# Substitutions in a minibinder against profilin-2

The target was profilin-2 from Mesangiospermae.

Target sequence: MSWQTYVDDHLMCDIEGTGQHLTAAAILGLDGTVWAKSDKFPEFKPEEMKGIINEFNEVGTLAPTGLFLGGAKYMVLQGEAGAVIRGKKGAGGICIKKTGQAMVMGIYDEPVAPGQCNMIVERLGDYLVDQNM

Starting binder sequence: MFKELRPNFKNKRAFKRFLRREKKRLKKERKAILKQIDGVERKEAAGATPALKAEYDALMAEVGGVIYGIMDAEILLAQ

Co-folded model of the target and the binder:
Amino acid sequence: MSWQTYVDDHLMCDIEGTGQHLTAAAILGLDGTVWAKSDKFPEFKPEEMKGIINEFNEVGTLAPTGLFLGGAKYMVLQGEAGAVIRGKKGAGGICIKKTGQAMVMGIYDEPVAPGQCNMIVERLGDYLVDQNM
Amino acid sequence: MFKELRPNFKNKRAFKRFLRREKKRLKKERKAILKQIDGVERKEAAGATPALKAEYDALMAEVGGVIYGIMDAEILLAQ
Repeated sequence: MSWQTYVDDHLMCDIEGTGQHLTAAAILGLDGTVWAKSDKFPEFKPEEMKGIINEFNEVGTLAPTGLFLGGAKYMVLQGEAGAVIRGKKGAGGICIKKTGQAMVMGIYDEPVAPGQCNMIVERLGDYLVDQNM
Repeated sequence: MFKELRPNFKNKRAFKRFLRREKKRLKKERKAILKQIDGVERKEAAGATPALKAEYDALMAEVGGVIYGIMDAEILLAQ
């Protein structure tokens, strides 16, 4: 088993029997190393990842400028300081859940709702936290 | 993962007993790997190197697989 299996089976899975799926997903180490990603997860610049990591370390640092990933800009929404970052881009968005050792990321577009993405991402992240990860 | 082993067992009760035993073994393995990760992290605080990064990444891959096994066993035990 590998981190890719987590992405494939628990992030890119059918959402609650709806026939819908996240657009992209990934699991990264806290230093920004990609442990696994879906095919459509965007290539990103080191600066974009440093911004995300810094937001987890100091809440509110991305709000003035936005969250960038893969060149896309997301409006930062109220998350959970040090634990969850949520961003919105039109009818789509991103959710990033931090654990003790990892970041779990999901990207969605219509017709997936923000709450569906948040649930999928945060549920896996919460499980990893429960496993002392 | 464990589901593929079901035909090797006489009945559901025997299979669940195996799953509980495996879950316990995997939890011990998880604990041991997490301790090794803590060790690598302490070494990295004193001076990060490419070798320590490689060791950390390998341990993370290993523990990810162990934790997936625990999750698989828990899902089947709940059935």

All structures and binding outcomes here were computed, and none was measured.

## Step 1: I67L+E74P

In the binder's third helix, Ile67 rested against target Gln131 and Met133, and Glu74 hydrogen-bonded to target Tyr127. Once I67L+E74P was introduced, the predicted interaction weakened sharply, so the starting design remained the parent for the next step.

No reliable bound structure emerged. Proline lacks the backbone NH that a helix needs, making it the likelier culprit, although the substitutions were not separated.

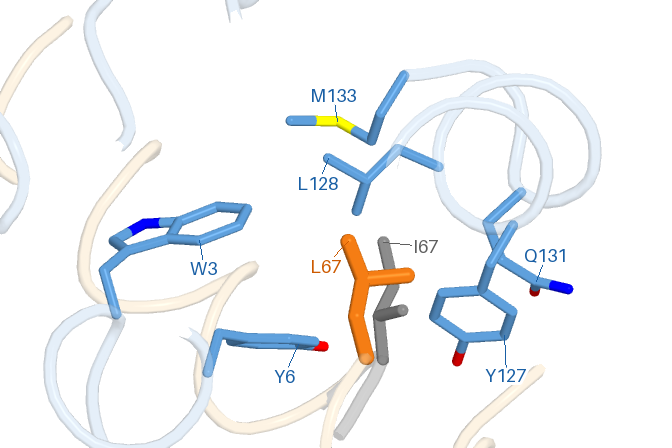
I67L near target Tyr127, Gln131 and Met133, with the old side chain gray, the new one orange and target residues blue. Throughout, dashed lines are the polar contacts of just the one model drawn; the text counts only contacts that most of the models share.

## Step 2: K53Y+G65A

Also in helix 3, binder Lys53 formed a salt bridge with target Asp31 and a hydrogen bond to target Thr33, while Gly65 grazed target Met1. Following K53Y+G65A, the target was predicted to be bound far better, and this design became the parent.

Tyr53 found no stable partner and Ala65 still only grazed target Met1, so the contacts did not explain the gain. Alanine favors helices more than glycine does and may have steadied this one, but neither substitution was tested alone.

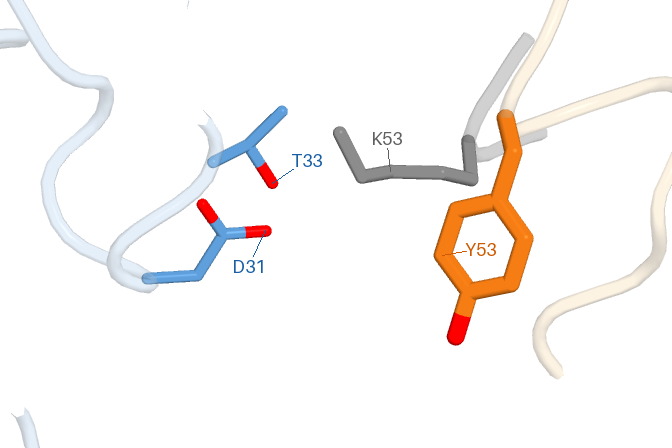
K53Y beside target Asp31 and Thr33.

## Step 3: V63L

This step looked at V63L, where the binder's helix 3 valine lay against target Met133. The prediction was reduced binding, and the parent was kept.

Leu63 still met that methionine, but binder Arg30 lost its packing against target Gln131, and binder Met60 its backbone hydrogen bond to target Trp3. The larger side chain may have nudged the surfaces apart.

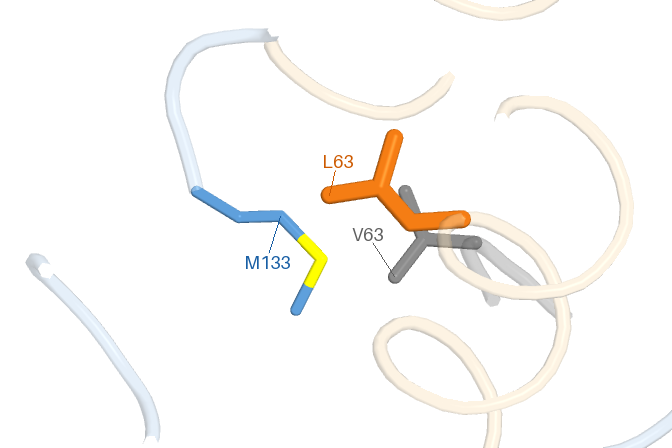
V63L next to target Met133.

## Step 4: M1S+A65K

The binder's own Met1, in a loop, leaned on target Met1, which binder Ala65 also brushed. Once M1S+A65K was introduced, the modelled interaction persisted essentially unaltered, and the parent stayed.

Ser1 made no lasting contact, whereas Lys65 packed against target Met1. The two changes may have offset each other, or both may have mattered little.

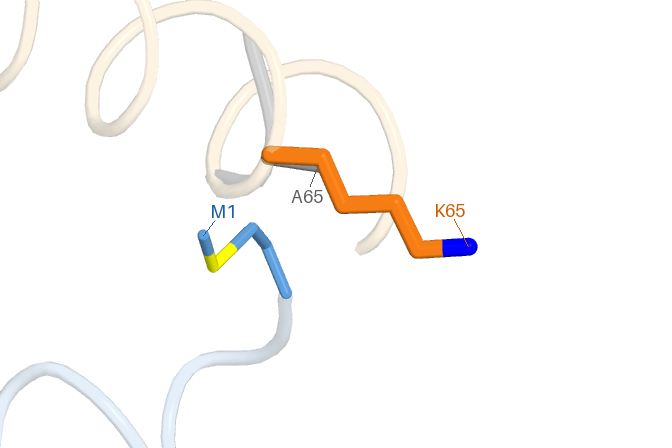
A65K beside target Met1.

## Step 5: E41Q

In the parent, Glu41 of helix 2 only just reached target Gln101. Following E41Q, the target was expected to be bound better, and the substitution was carried forward.

Gln41 hydrogen-bonded to target Gln101, and binder Glu74 gained packing against target Tyr127. A neutral amide can both donate and accept hydrogen bonds and sheds water more easily than a carboxylate, which probably suited this partner.

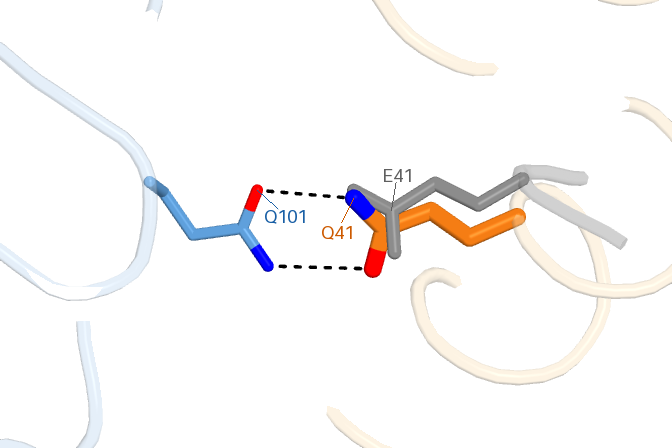
E41Q with target Gln101.

## Step 6: I67L+E74V

Next came I67L+E74V. Binder Ile67 sat against target Tyr127, Gln131 and Met133, and binder Glu74 both packed against and hydrogen-bonded to that tyrosine. The predicted call was weaker binding, so the pair was dropped.

Leu67 traded its packing against target Tyr127 for a backbone hydrogen bond, and Val74 had no steady partner. Binder Leu34 gained contact with target Met133, while binder Arg30 lost packing against target Gln131. A looser hold on the tyrosine, through either substitution, was a plausible cause.

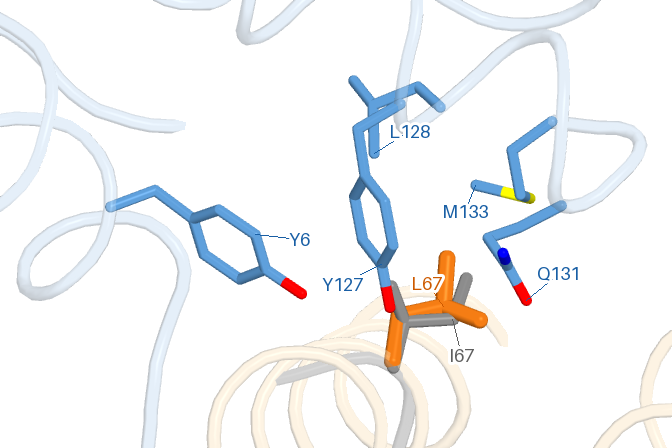
I67L among target Tyr6, Tyr127, Leu128, Gln131 and Met133.

## Step 7: A61E+E74R

Binder Ala61, in helix 3, skimmed target Trp3, while binder Glu74 held target Tyr127. With A61E+E74R introduced, the computed interaction stayed about the same, and the parent was retained.

Glu61 lightly touched target Ser2 and Trp3, and Arg74 left the tyrosine for a salt bridge with target Asp130. Binder Ile67 gained a backbone hydrogen bond to target Tyr127, but binder Met71 lost its packing against target Tyr6. Gains and losses apparently balanced.

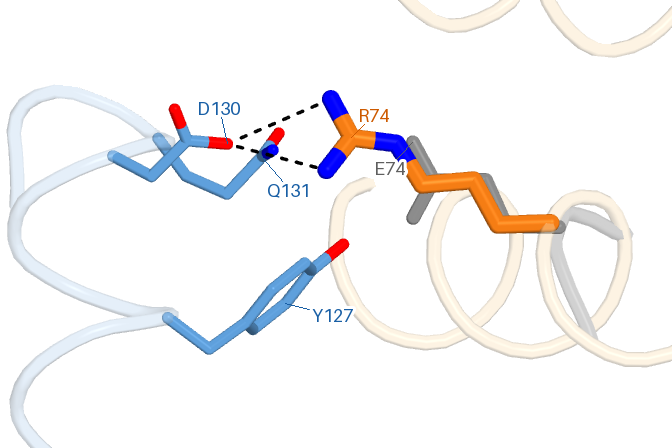
E74R near target Tyr127, Asp130 and Gln131.

## Step 8: R30Q+Y56I

Binder Arg30, in helix 2, lay against target Gln131 and hydrogen-bonded to it, and binder Tyr56, in helix 3, hydrogen-bonded to target Gln101. Following R30Q+Y56I, the target was predicted to be bound about as well as by the parent, which stayed in place.

Gln30 hydrogen-bonded to both the side chain and backbone of target Gln131. Ile56 made no stable contact, and binder Met60 lost packing against target Met133. The added hydrogen bonding may have compensated, or the lost contacts may have been worth little.

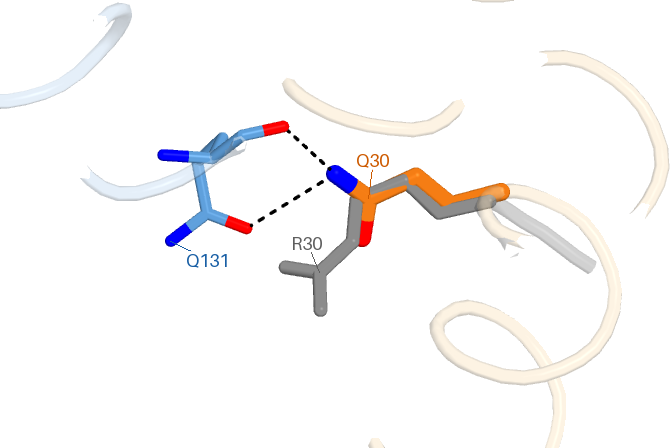
R30Q beside target Gln131.

## Step 9: M71V

This step examined M71V. The binder's helix 3 methionine nestled against target Tyr6, His10 and Tyr127, with a backbone hydrogen bond to the last. The prediction was greatly reduced binding, and Met71 was kept.

The variant could not be placed on the target with confidence. Short, branched valine probably could not span these rings as the long, flexible methionine had.

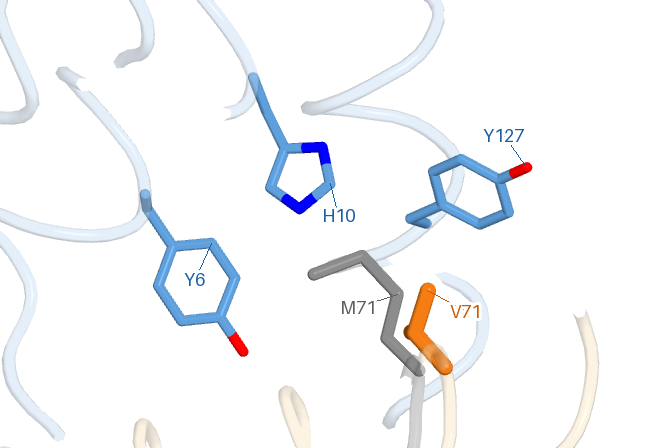
M71V with target Tyr6, His10 and Tyr127.

## Step 10: L34P+A65Y

Binder Leu34, in helix 2, brushed target Gln131, Asn132 and Met133, and binder Ala65 now rested on target Met1. Once L34P+A65Y was introduced, the predicted interaction became far weaker, and the pair was discarded.

There was no dependable complex to inspect. Proline may have disrupted helix 2, the bulky tyrosine may have crowded the target's N-terminus, or both.

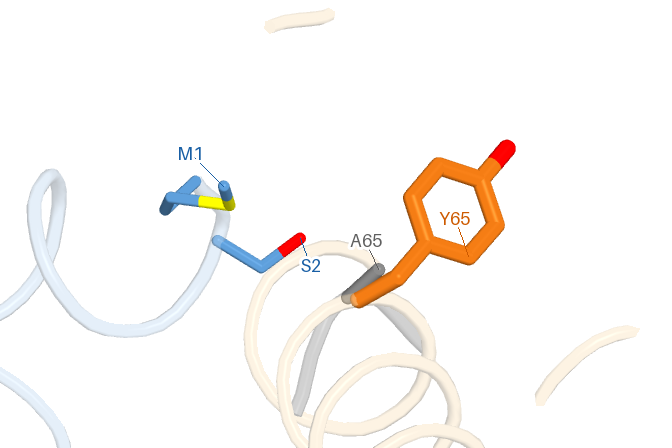
A65Y near target Met1 and Ser2.

## Step 11: Y56K+Y68F

Binder Tyr56 hydrogen-bonded to target Gln101. Further along helix 3, Tyr68 packed against target Met1, Thr5, Tyr6 and His10, and hydrogen-bonded to target Asp9 and, through its backbone, Tyr6. Following Y56K+Y68F, the target was expected to be bound about equally well, so the parent stood.

Lys56 formed a salt bridge with target Asp31, and Phe68 lost only target Asp9 and His10. Binder Leu34 replaced Met60 against target Met133, binder Tyr53 hydrogen-bonded to target Thr33, and binder Glu74 lost packing against target Tyr127. The ring at position 68 seemed more important than its hydroxyl, though the new contacts could have masked a cost.

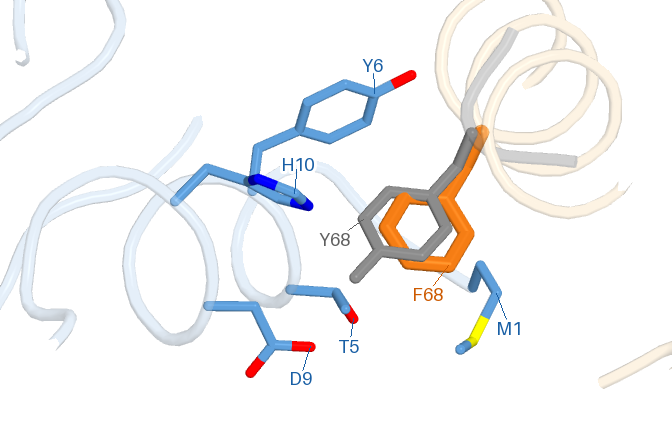
Y68F among target Met1, Thr5, Tyr6, Asp9 and His10.

## Step 12: Y68E

Y68E replaced the same binder tyrosine, which lay across the target's N-terminal helix. The predicted call was a large loss of binding, and the parent was kept.

Glu68 retained target Thr5 and Tyr6 but lost target Met1, Asp9 and His10. Removing the ring while placing a negative charge near that aspartate was the likely reason.

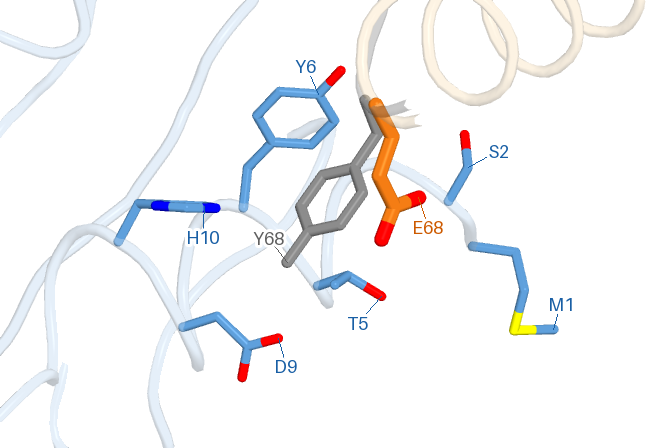
Y68E near target Thr5, Tyr6, Asp9 and His10.

## Step 13: M71A

Binder Met71 bridged target Tyr6, His10 and Tyr127. Once M71A was introduced, the modelled interaction weakened severely, and the methionine stayed.

No trustworthy bound arrangement was found. Because alanine suits helices well, this result suggested that lost side-chain packing was the problem it shared with valine.

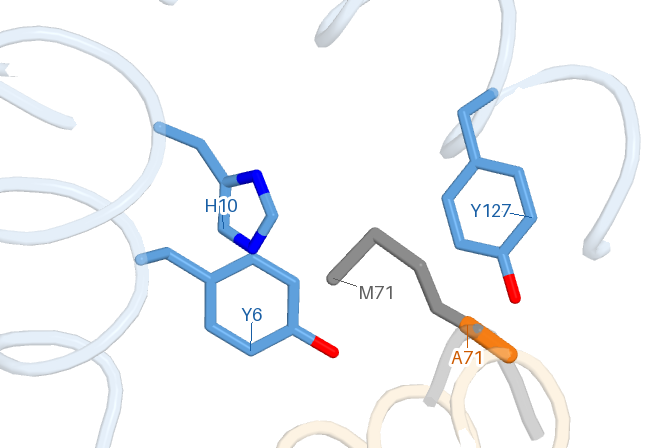
M71A beside target Tyr6, His10 and Tyr127.

## Step 14: I67N+Y68R

Binder Ile67 contacted target Tyr127, Gln131 and Met133, while its neighbor Tyr68 covered the target's N-terminal helix. Following I67N+Y68R, the target was predicted to be bound far worse, and neither substitution was adopted.

The binder's placement was too uncertain to assign contacts. Putting polar and charged side chains at two central positions probably removed much of the hydrophobic face, though their separate shares were unknown.

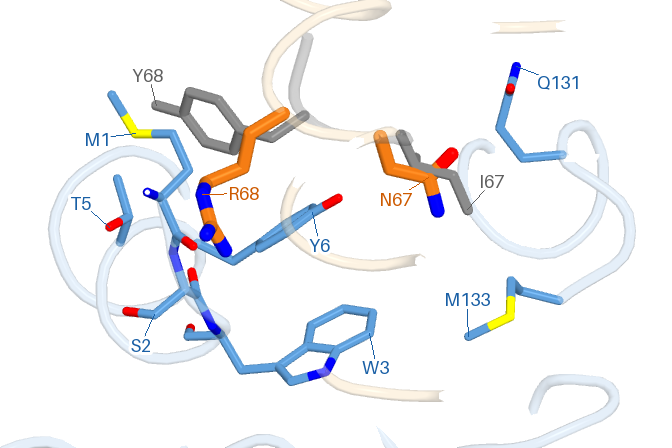
I67N+Y68R laid onto the parent's pose, near target Trp3, Thr5, Tyr6, Gln131 and Met133.

## Step 15: Y53K+Y56A

This step considered Y53K+Y56A. Binder Tyr53 had no steady partner, and binder Tyr56 hydrogen-bonded to target Gln101. The prediction was enhanced binding, and this design became the parent.

The restored Lys53 regained its salt bridge with target Asp31 and hydrogen bond to target Thr33, while Ala56 made no lasting contact. Those recovered bonds may have outweighed the lost one, but the gain could not be assigned to either substitution alone, particularly as step 2 had improved while removing this lysine.

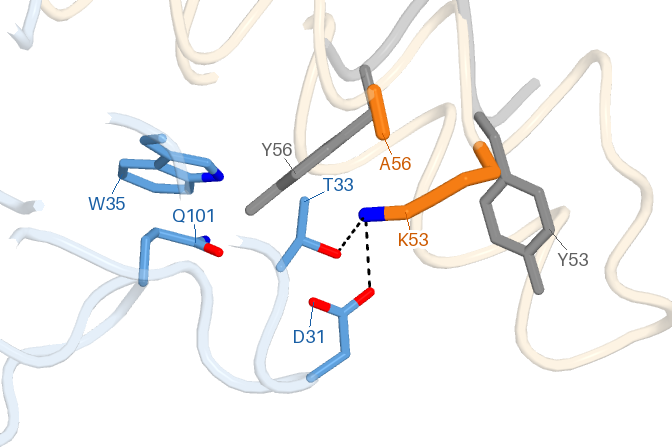
Y53K+Y56A with target Asp31, Thr33, Trp35 and Gln101.

## Step 16: Y68V

Binder Tyr68 kept its earlier contacts in this parent and also hydrogen-bonded to target His10. Once Y68V was introduced, the computed interaction weakened, and the tyrosine was retained.

Val68 still touched target Met1, Thr5 and Tyr6 but no longer reached target Asp9 or His10. Binder Ile67 took over from Gly64 a backbone hydrogen bond to target Tyr6 and lost its packing against target Tyr127. A small hydrophobic side chain apparently did only part of the ring's work.

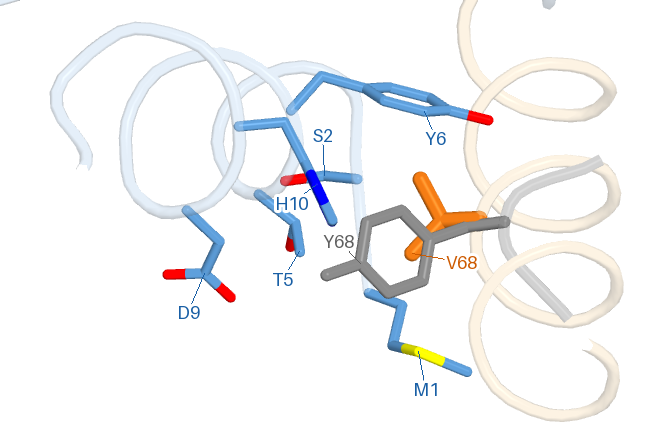
Y68V among target Met1, Thr5, Tyr6, Asp9 and His10.

## The resulting design and its lessons

The best design came from step 15. It differed from the start by E41Q+Y56A+G65A and was predicted to bind far better.

Final binder sequence: MFKELRPNFKNKRAFKRFLRREKKRLKKERKAILKQIDGVQRKEAAGATPALKAEADALMAEVGAVIYGIMDAEILLAQ

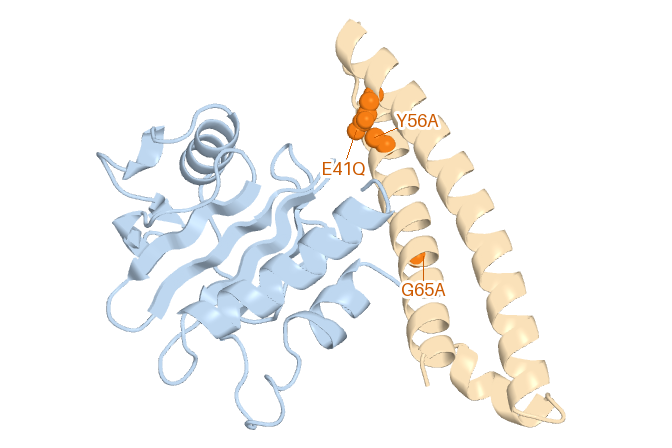
The whole final complex, with the target pale blue, the binder pale orange and the side chains that differ from the start as orange spheres.

The predictions favored a hydrophobic face on binder helix 3, set against the target's N- and C-terminal helices. This meant a long methionine at 71 for target Tyr6, His10 and Tyr127, an aromatic ring at 68, and valine rather than leucine at 63 beside target Met133. Isoleucine appeared preferable at 67, though it was only replaced in pairs. Binder Met60 and Gly64 also made contacts but were never varied.

Around that core, the predictions favored a neutral amide at binder position 41 facing target Gln101. Binder Lys53 opposite target Asp31, and alanines at 56 and 65, had support only from paired substitutions, while positions 30 and 74 seemed to tolerate polar alternatives. The models argued against shortening binder Met71, putting a small or charged residue at 68 and, on paired evidence, placing proline in either contacting helix.